Biochemist: A tryptophan on one of the target's loops marks this site. The target is a THUMP domain-containing protein from Trichonephila, possibly just one domain, and its partner is a 74-residue minibinder.

Target: MTDNMKEDTDYKYFKSTHTAQELILRIDSKSFNEITILLENTEKTGNIPKSNPHLYTELKNKIPRHDKITHMYFTRSGKIKISTSDPVCDVQITAIEQILNISVKANIIWEGFTSRFLLFNIPTNVHLTDVATELKNSNDIEIVEIRRILKKNSRQEASPVLITILGINAPECVKLWFFNH

Starting design: MSFLKIMKENPDYAFAGSPRGRIPLSSPPVPNEDGSLEWKILKTPEEAAEALEADPELAEELEEIVREEEEALE

The two are predicted to dock like this:
């Protein structure tokens, strides 16, 4: 468990309970674009060894659909950046937990199959999980992430929230049944 | 030159831009007859200008978020 304050987190951030793999599989094929995934070392020391001659052989073995990969390279910070438009390949990449006996984690760059928009005046005393549930139920959208935008050194009764949904098109409008109607 | 003209000529001005894409703004919420609140998702610079005029600090907060996202991708 991370050392974050749970109650503050519930008011400031929400992330979908679906895994990245589940979200990728739910994407409408008409909306699916190329996904980029960052593999990064989760251990406190060392980097994924860029010059190891067995690296790409192991990646190909762990990614059965590696022939669907359109781009693969190391970033400046030592992450492996992999791009593909094949959703099965994307799921295979996100399942990788180890490379060359180094623990890794896949982080999806959500550009290309999500959209974002800002909603104003969301009460600060409401959990973002409740906002996500109501948005999903009332607007037929699938919430990936919500973050609250708070001004520094200010008490706010309401704030904007940044909503990330599945699909490349944001809705024209959204409705909420305000929680303290 | 008016704020709205500047926004029309500079489509990224009304939205935070990043490698992760633009962030459209909403209108303030408006009550419906059924008791719900409704937000319109603003799709043009003119509509976004009204929201930015209501909260001038918002651009600074959104710019900070975009910068954080760009740094995370490096």
């Amino acid at each position: 468990m991370t050392d974050n304050m749970k109650e503050d987190t519930d008011y400031k951030y929400f992330k979908s309970t679906h895994t990245a793999q589940e979200l990728i599989l739910r994407i409408d094929s008409k909306s699916f674009n190329e996904i980029t995934i960052l593999l990064e070392n989760t251990e406190k020391t060392g980097n994924i060894p860029k010059s190891n001659p067995h690296l790409y052989t192991e990646l190909k073995n762990k990614i059965p659909r590696h022939d669907k990969i359109t781009h693969m390279y190391f970033t400046r910070s030592g992450k492996i950046k992999i791009s593909t438009s094949d959703p099965v390949c994307d799921v295979q990449i996100t399942a990788i937990e180890q490379i060359l006996n180094i623990s890794v984690k896949a982080n999806i760059i959500w550009e290309g199959f999500t959209s974002r928009f800002l909603l104003f005046n969301i009460p600060t005393n409401v959990h973002l999980t409740d906002v996500a549930t109501e948005l999903k139920n009332s607007n037929d959208i699938e919430i990936v992430e919500i973050r609250r935008i708070l001004k520094k050194n200010s008490r706010q009764e309401a704030s904007p929230v940044l909503i990330t949904i599945l699909g490349i098109n944001a809705p024209e409008c959204v409705k909420l049944w305000f929680f303290n109607h | 030159m008016s704020f709205l003209k500047i926004m029309k000529e500079n489509p990224d001005y009304a939205f935070a831009g990043s490698p992760r894409g633009r962030i459209p703004l909403s209108s303030p919420p408006v009550p419906n007859e059924d008791g719900s609140l409704e937000w319109k998702i603003l799709k043009t610079p003119e509509e976004a200008a009204e929201a930015l005029e209501a909260d001038p600090e918002l651009a600074e907060e959104l710019e900070e978020i975009v910068r954080e996202e760009e740094e995370a991708l490096e």

Structural biologist: That tryptophan is W177. Residues we number above 74 are the target's, and the rest are the binder's. Structures and binding effects all come from computation, with nothing measured. Each variant is compared with the working design, the best so far.

Biochemist: How does predicted affinity change with R22->Q, S26->G, D34->I and I65->Y?

Structural biologist: It falls sharply, and the binder cannot be placed reliably. S26 had hydrogen-bonded to the target's L118 and F120 backbone, D34 lay against W177, and I65 against R147 and I149. Glycine may loosen the loop, or tyrosine crowd the helix face, but neither is tested alone.

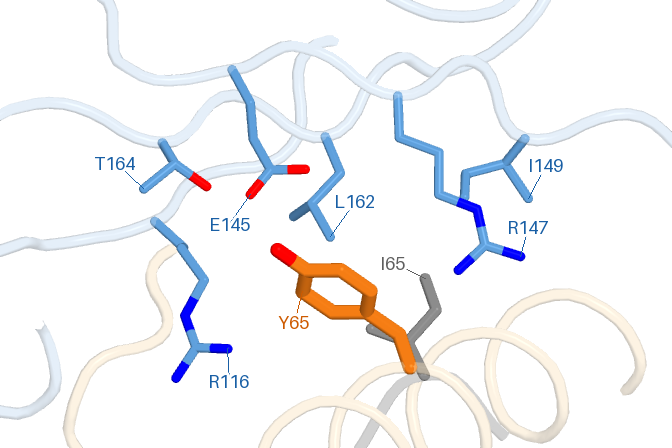
I65->Y near R147 and I149, with the old side chain gray, the new orange and target residues blue. In every panel, a dashed line is a polar contact in that particular model; the discussion ignores those that don't recur across predictions.

Biochemist: Would P29->A with L37->I leave binding unaffected?

Structural biologist: Essentially, in the prediction. I37 keeps the backbone hydrogen bond to L176 and reaches F179, while A29 only grazes N121, where proline rested. We keep the starting design.

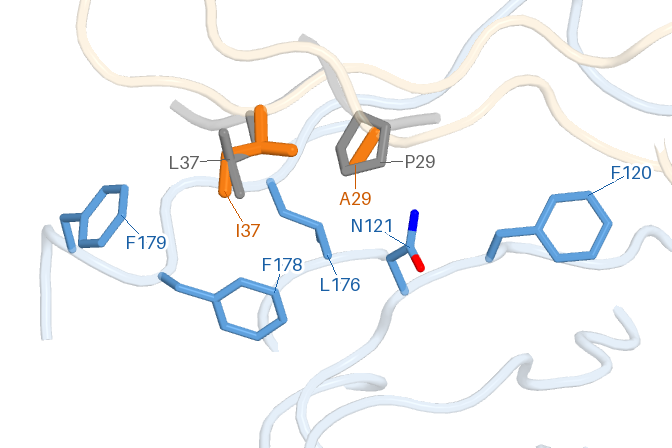
L37->I and P29->A beside target N121, L176 and F179.

Biochemist: Does binding survive R20->K and R22->P intact?

Structural biologist: Yes, it is predicted to improve, and this becomes the working design. The contacts don't explain it: position 20 loses its salt bridge to E111, and position 22 still just brushes R116. Proline may stiffen the loop leading into the first strand.

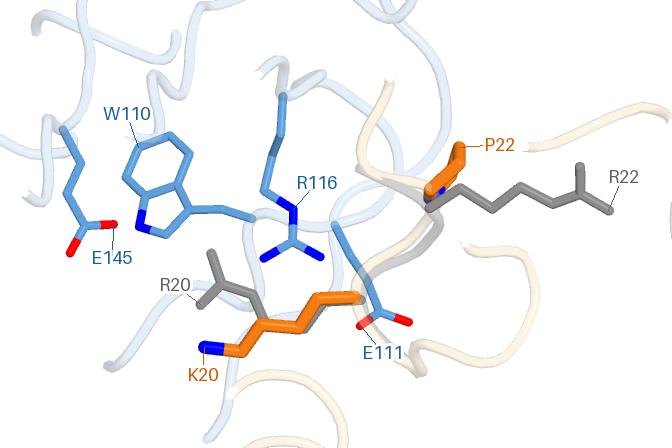
R20->K and R22->P near target E111 and R116.

Biochemist: What does E64->D do to predicted affinity?

Structural biologist: It holds steady, so E64 stays. In this background neither acid makes a lasting target contact from the binder's last helix.

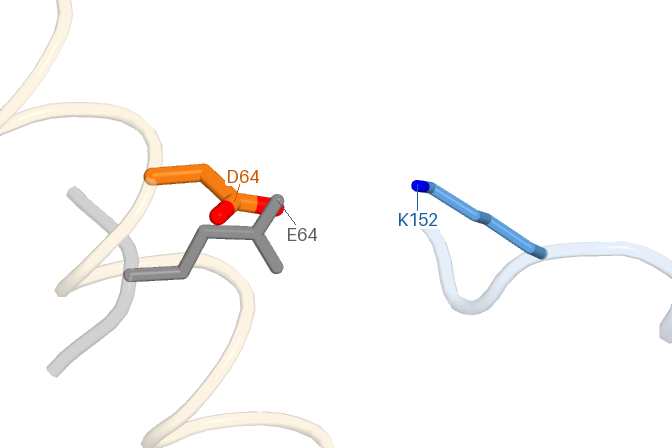
E64->D near target K152.

Biochemist: Is binding indifferent to D34->E with K43->L?

Structural biologist: Yes, as modelled, and neither is kept. E34 preserves a salt bridge to K175 but leaves W177, and L43 cannot make lysine's hydrogen bond to the A170 backbone. Those lost contacts seem dispensable.

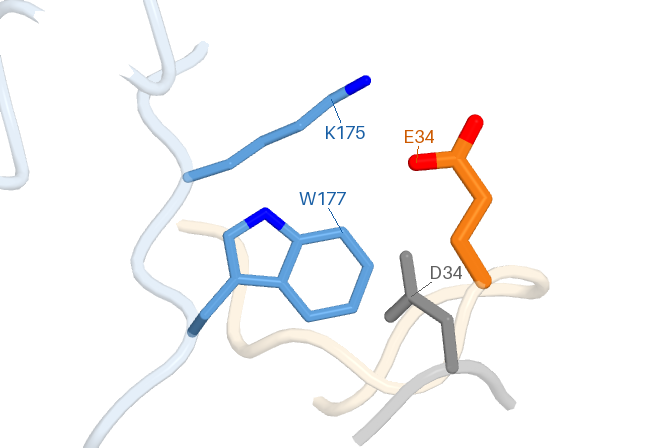
D34->E beside target K175 and W177.

Biochemist: Does binding withstand I23->V and E69->Q?

Structural biologist: No, it is predicted to weaken. V23 still meets R116 and adds F117, but neutral Q69 loses the salt bridge to R116. That lost charge pairing is a plausible cause, though the helix contacts also shift.

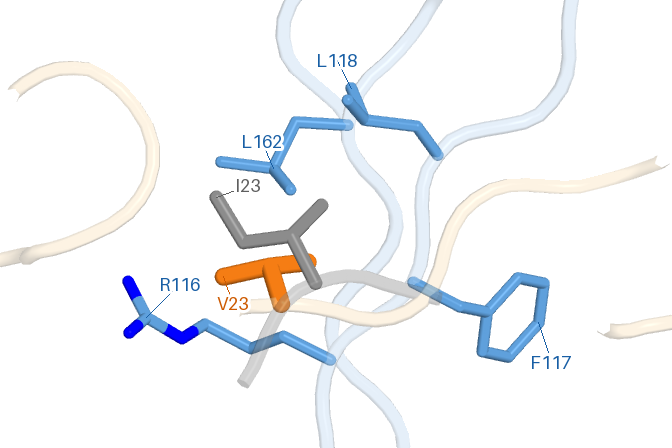
I23->V near target R116 and F117.

Biochemist: Describe the effect of G21->F, S26->K, D34->W and W39->H.

Structural biologist: Predicted affinity plunges, and no dependable arrangement emerges. W39 had nestled among the target's L119, I122, V174 and L176, and a smaller, more polar histidine probably fills that greasy pocket poorly. The other swaps also disturb contacting positions, so blame stays uncertain.

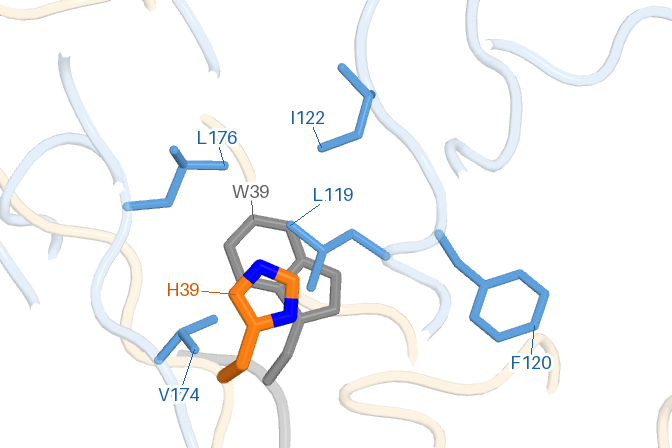
W39->H among target L119, I122, V174 and L176.

Biochemist: Is it true that E64->R would make no difference?

Structural biologist: No, predicted binding rises, and R64 joins the working design. Glutamate had no stable partner, and arginine sits near the target's R147, a like charge. The gain belongs to this swap, but the contacts don't account for it.

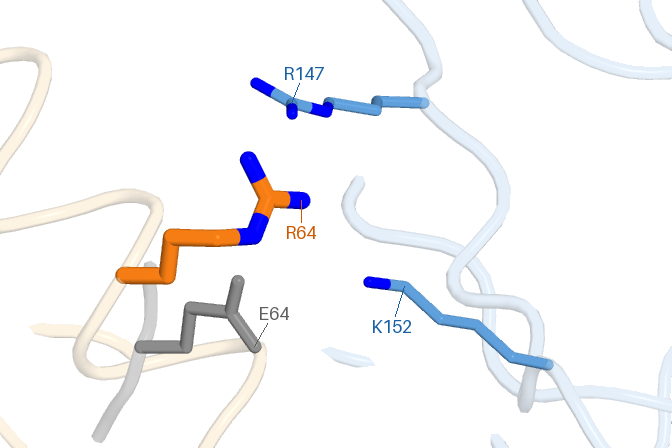
E64->R near target R147 and K152.

Biochemist: Does binding hold up under S36->D and R64->L?

Structural biologist: No, it weakens in the model. D36 rests on W177 as serine did, L64 finds no partner, and I65 slips off R147. Giving up the arginine may be the cost, although aspartate also tends to suit strands poorly.

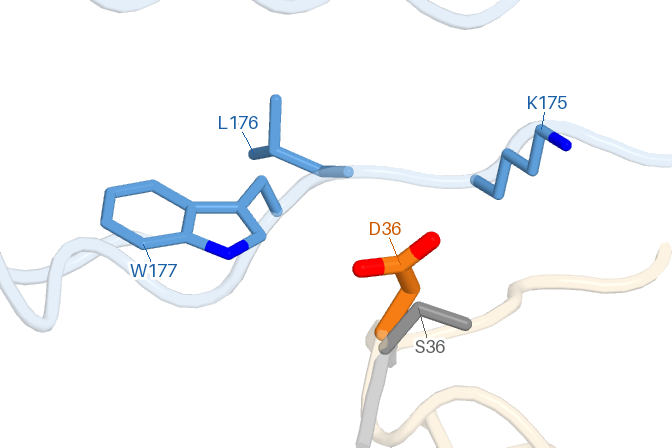
S36->D beside target K175 and W177.

Biochemist: How does predicted affinity respond to S36->E?

Structural biologist: It hardly moves, so serine stays. The longer glutamate reaches K175 and hydrogen-bonds to W177, while D34 loses touch with that ring, perhaps an even trade.

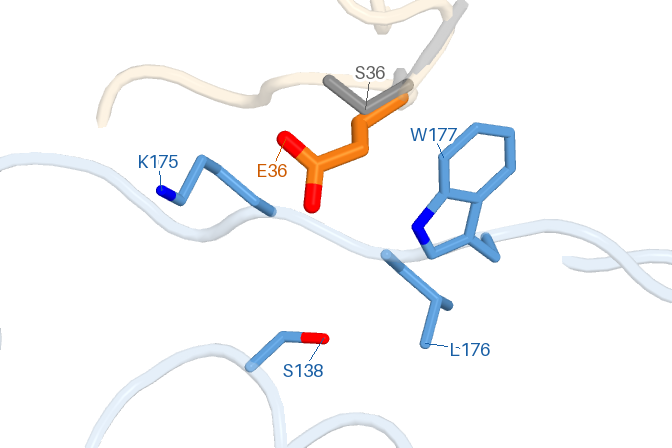
S36->E beside target K175 and W177.

Biochemist: Would I23->L and P24->F leave binding unchanged?

Structural biologist: No, it is expected to strengthen, and both are carried forward. Position 23 moves from R116 to hydrophobic L162. F24 keeps proline's contacts with F117 and L118, reaches A170, and adds a backbone hydrogen bond to R116. Unlike proline, it has an amide hydrogen to donate, which probably extends the strand pairing.

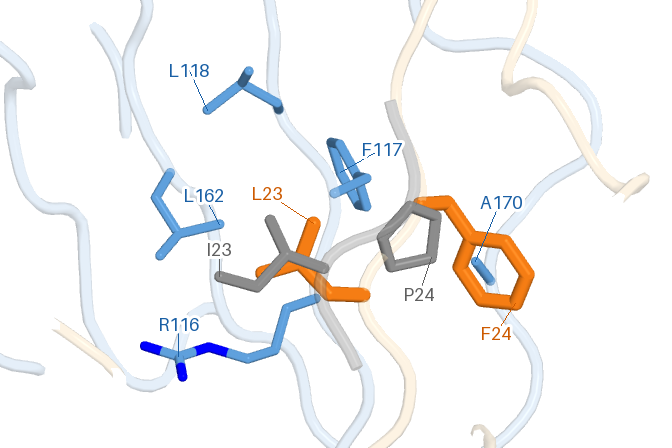
P24->F and I23->L near target R116, F117, L162 and A170.

Biochemist: Does binding survive P31->R, I41->M, E47->A and A51->V?

Structural biologist: Yes, and the prediction improves, so all four enter the working design. M41 keeps isoleucine's contacts with F117 and E172 but leaves P171. R31 newly skims N180 and H181, V51 skims F120, and position 47 remains out of contact. Such light touches reveal no clear cause.

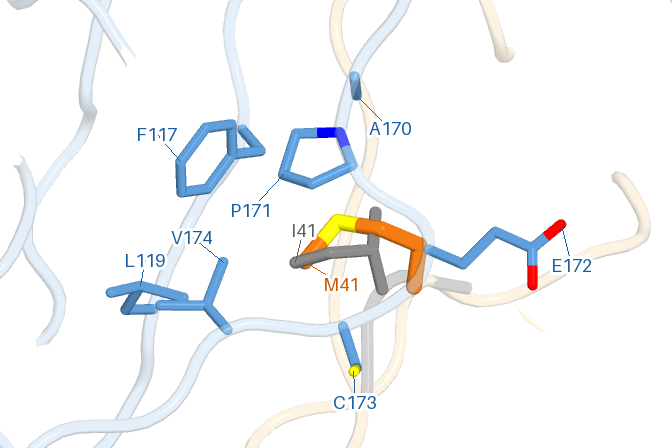
I41->M beside target F117, P171 and E172.

Biochemist: What follows from S26->K, G35->P, E71->V and L73->I?

Structural biologist: Predicted affinity drops steeply. K26 trades serine's hydrogen bond to the L118 backbone for one to P171 and lies against F117, which M41 loses. P35 and V71 shed faint contacts, while I73 still meets I109. Every variant replacing S26 has fared badly, suggesting a small polar residue fits there, though other swaps always came along.

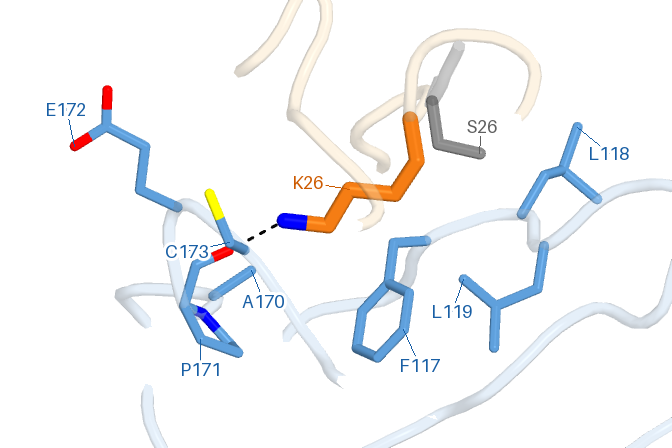
S26->K near target F117, L118 and P171.

Biochemist: Is binding unaffected by K20->R, P22->R, M41->F and R64->E?

Structural biologist: No, the computed loss is large. R20 abandons lysine's contacts, which by now include W110 and a salt bridge to E145. R22 loses proline's backbone bond to R116, and E64 has no partner. F41 spreads further than methionine, onto L119 and V174, but undoing earlier favorable swaps probably outweighs any benefit.

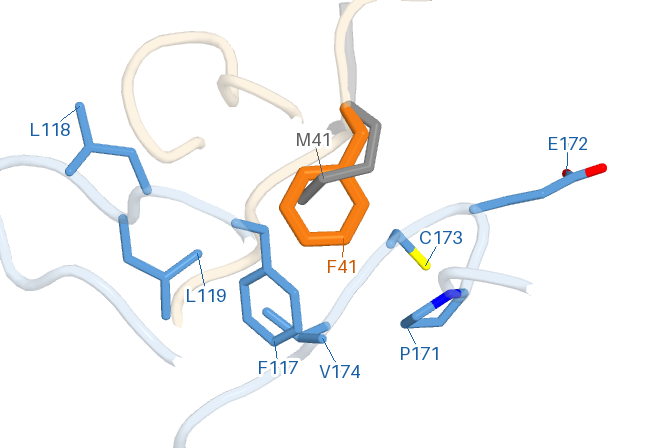
M41->F among target F117, L119 and V174.

Biochemist: Does binding come through L23->D and F24->I intact?

Structural biologist: No, it is predicted to weaken. D23 exchanges L162 for a salt bridge to R116, and I24 keeps the backbone bonds but loses A170. The new charge pair apparently cannot replace that nonpolar contact.

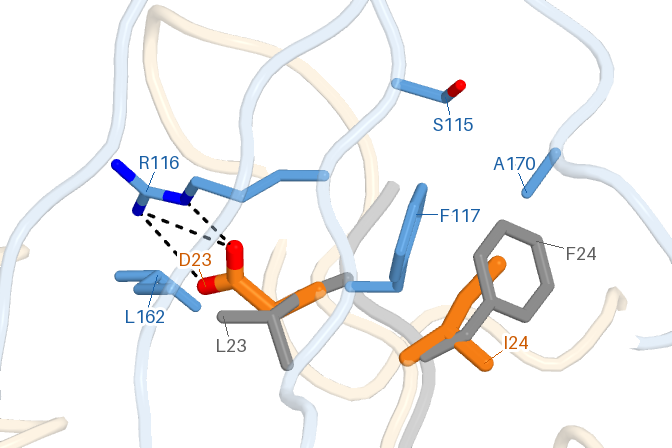
F24->I and L23->D near target R116, L162 and A170.

Biochemist: Describe predicted affinity after P29->L and L37->P.

Structural biologist: It falls. L29 makes only glancing contact with N121. P37 touches L176 and F179 but loses the backbone hydrogen bond to L176. Leucine and isoleucine both made that bond, so proline's missing amide hydrogen is the likely problem.

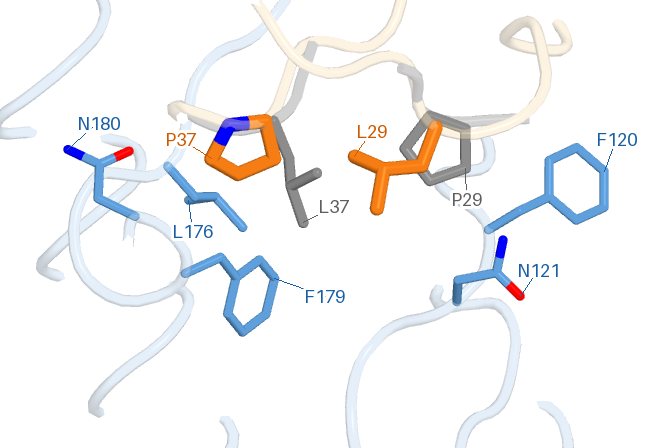
L37->P and P29->L beside target N121, L176 and F179.

Biochemist: Would D55->H with E68->K leave binding as it is?

Structural biologist: No, modelled binding drops. H55 meets F120, whereas aspartate lightly touched K151. K68 loses the salt bridge to R147, and reversing a charge facing that arginine probably hurts.

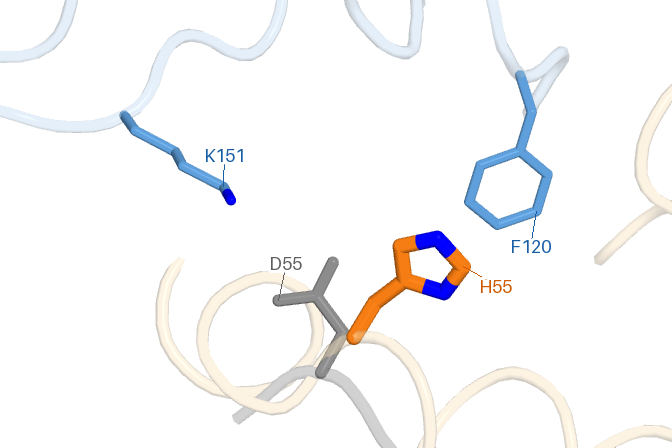
D55->H near target F120 and K151.

Biochemist: Which design comes out best overall?

Structural biologist: The one carrying R20->K, R22->P, I23->L, P24->F, P31->R, I41->M, E47->A, A51->V and E64->R. It is predicted to bind far better than the start, with a confidently modelled interface.

Final design: MSFLKIMKENPDYAFAGSPKGPLFLSSPPVRNEDGSLEWKMLKTPEAAAEVLEADPELAEELERIVREEEEALE

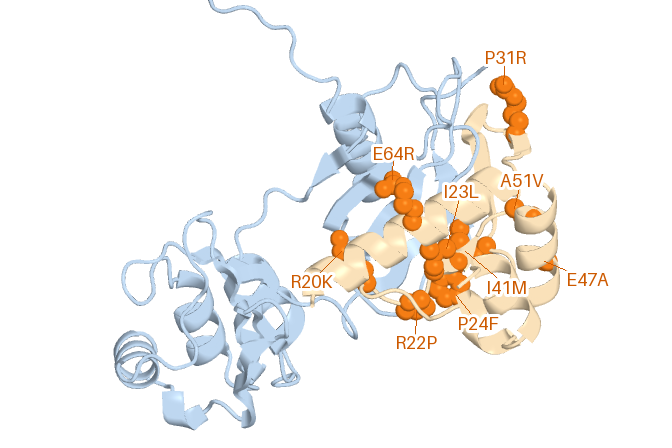
The final complex, target pale blue and binder pale orange, with side chains that differ from the start as orange spheres.

Biochemist: So what does this target want from a binder?

Structural biologist: The predictions favor pairing with its exposed backbone, through binder positions 22 and 24 at R116 and L118, and 37, 39 and 41 at L176, V174 and E172. They favor nonpolar side chains along those edges: leucine at 23 against L162, phenylalanine at 24 over F117, tryptophan in the pocket at 39, and methionine at 41. Lysine suits 20, proline 22 and serine 26.

On the helix, they favor hydrophobic L58 and L62 against L118, acids at 68 and 69 facing R147 and R116, and, for unclear reasons, arginine at 64. They argue against proline at 37, an acid at 23, replacing S26 or W39, and removing those helix acids, although each warning rests on combined swaps.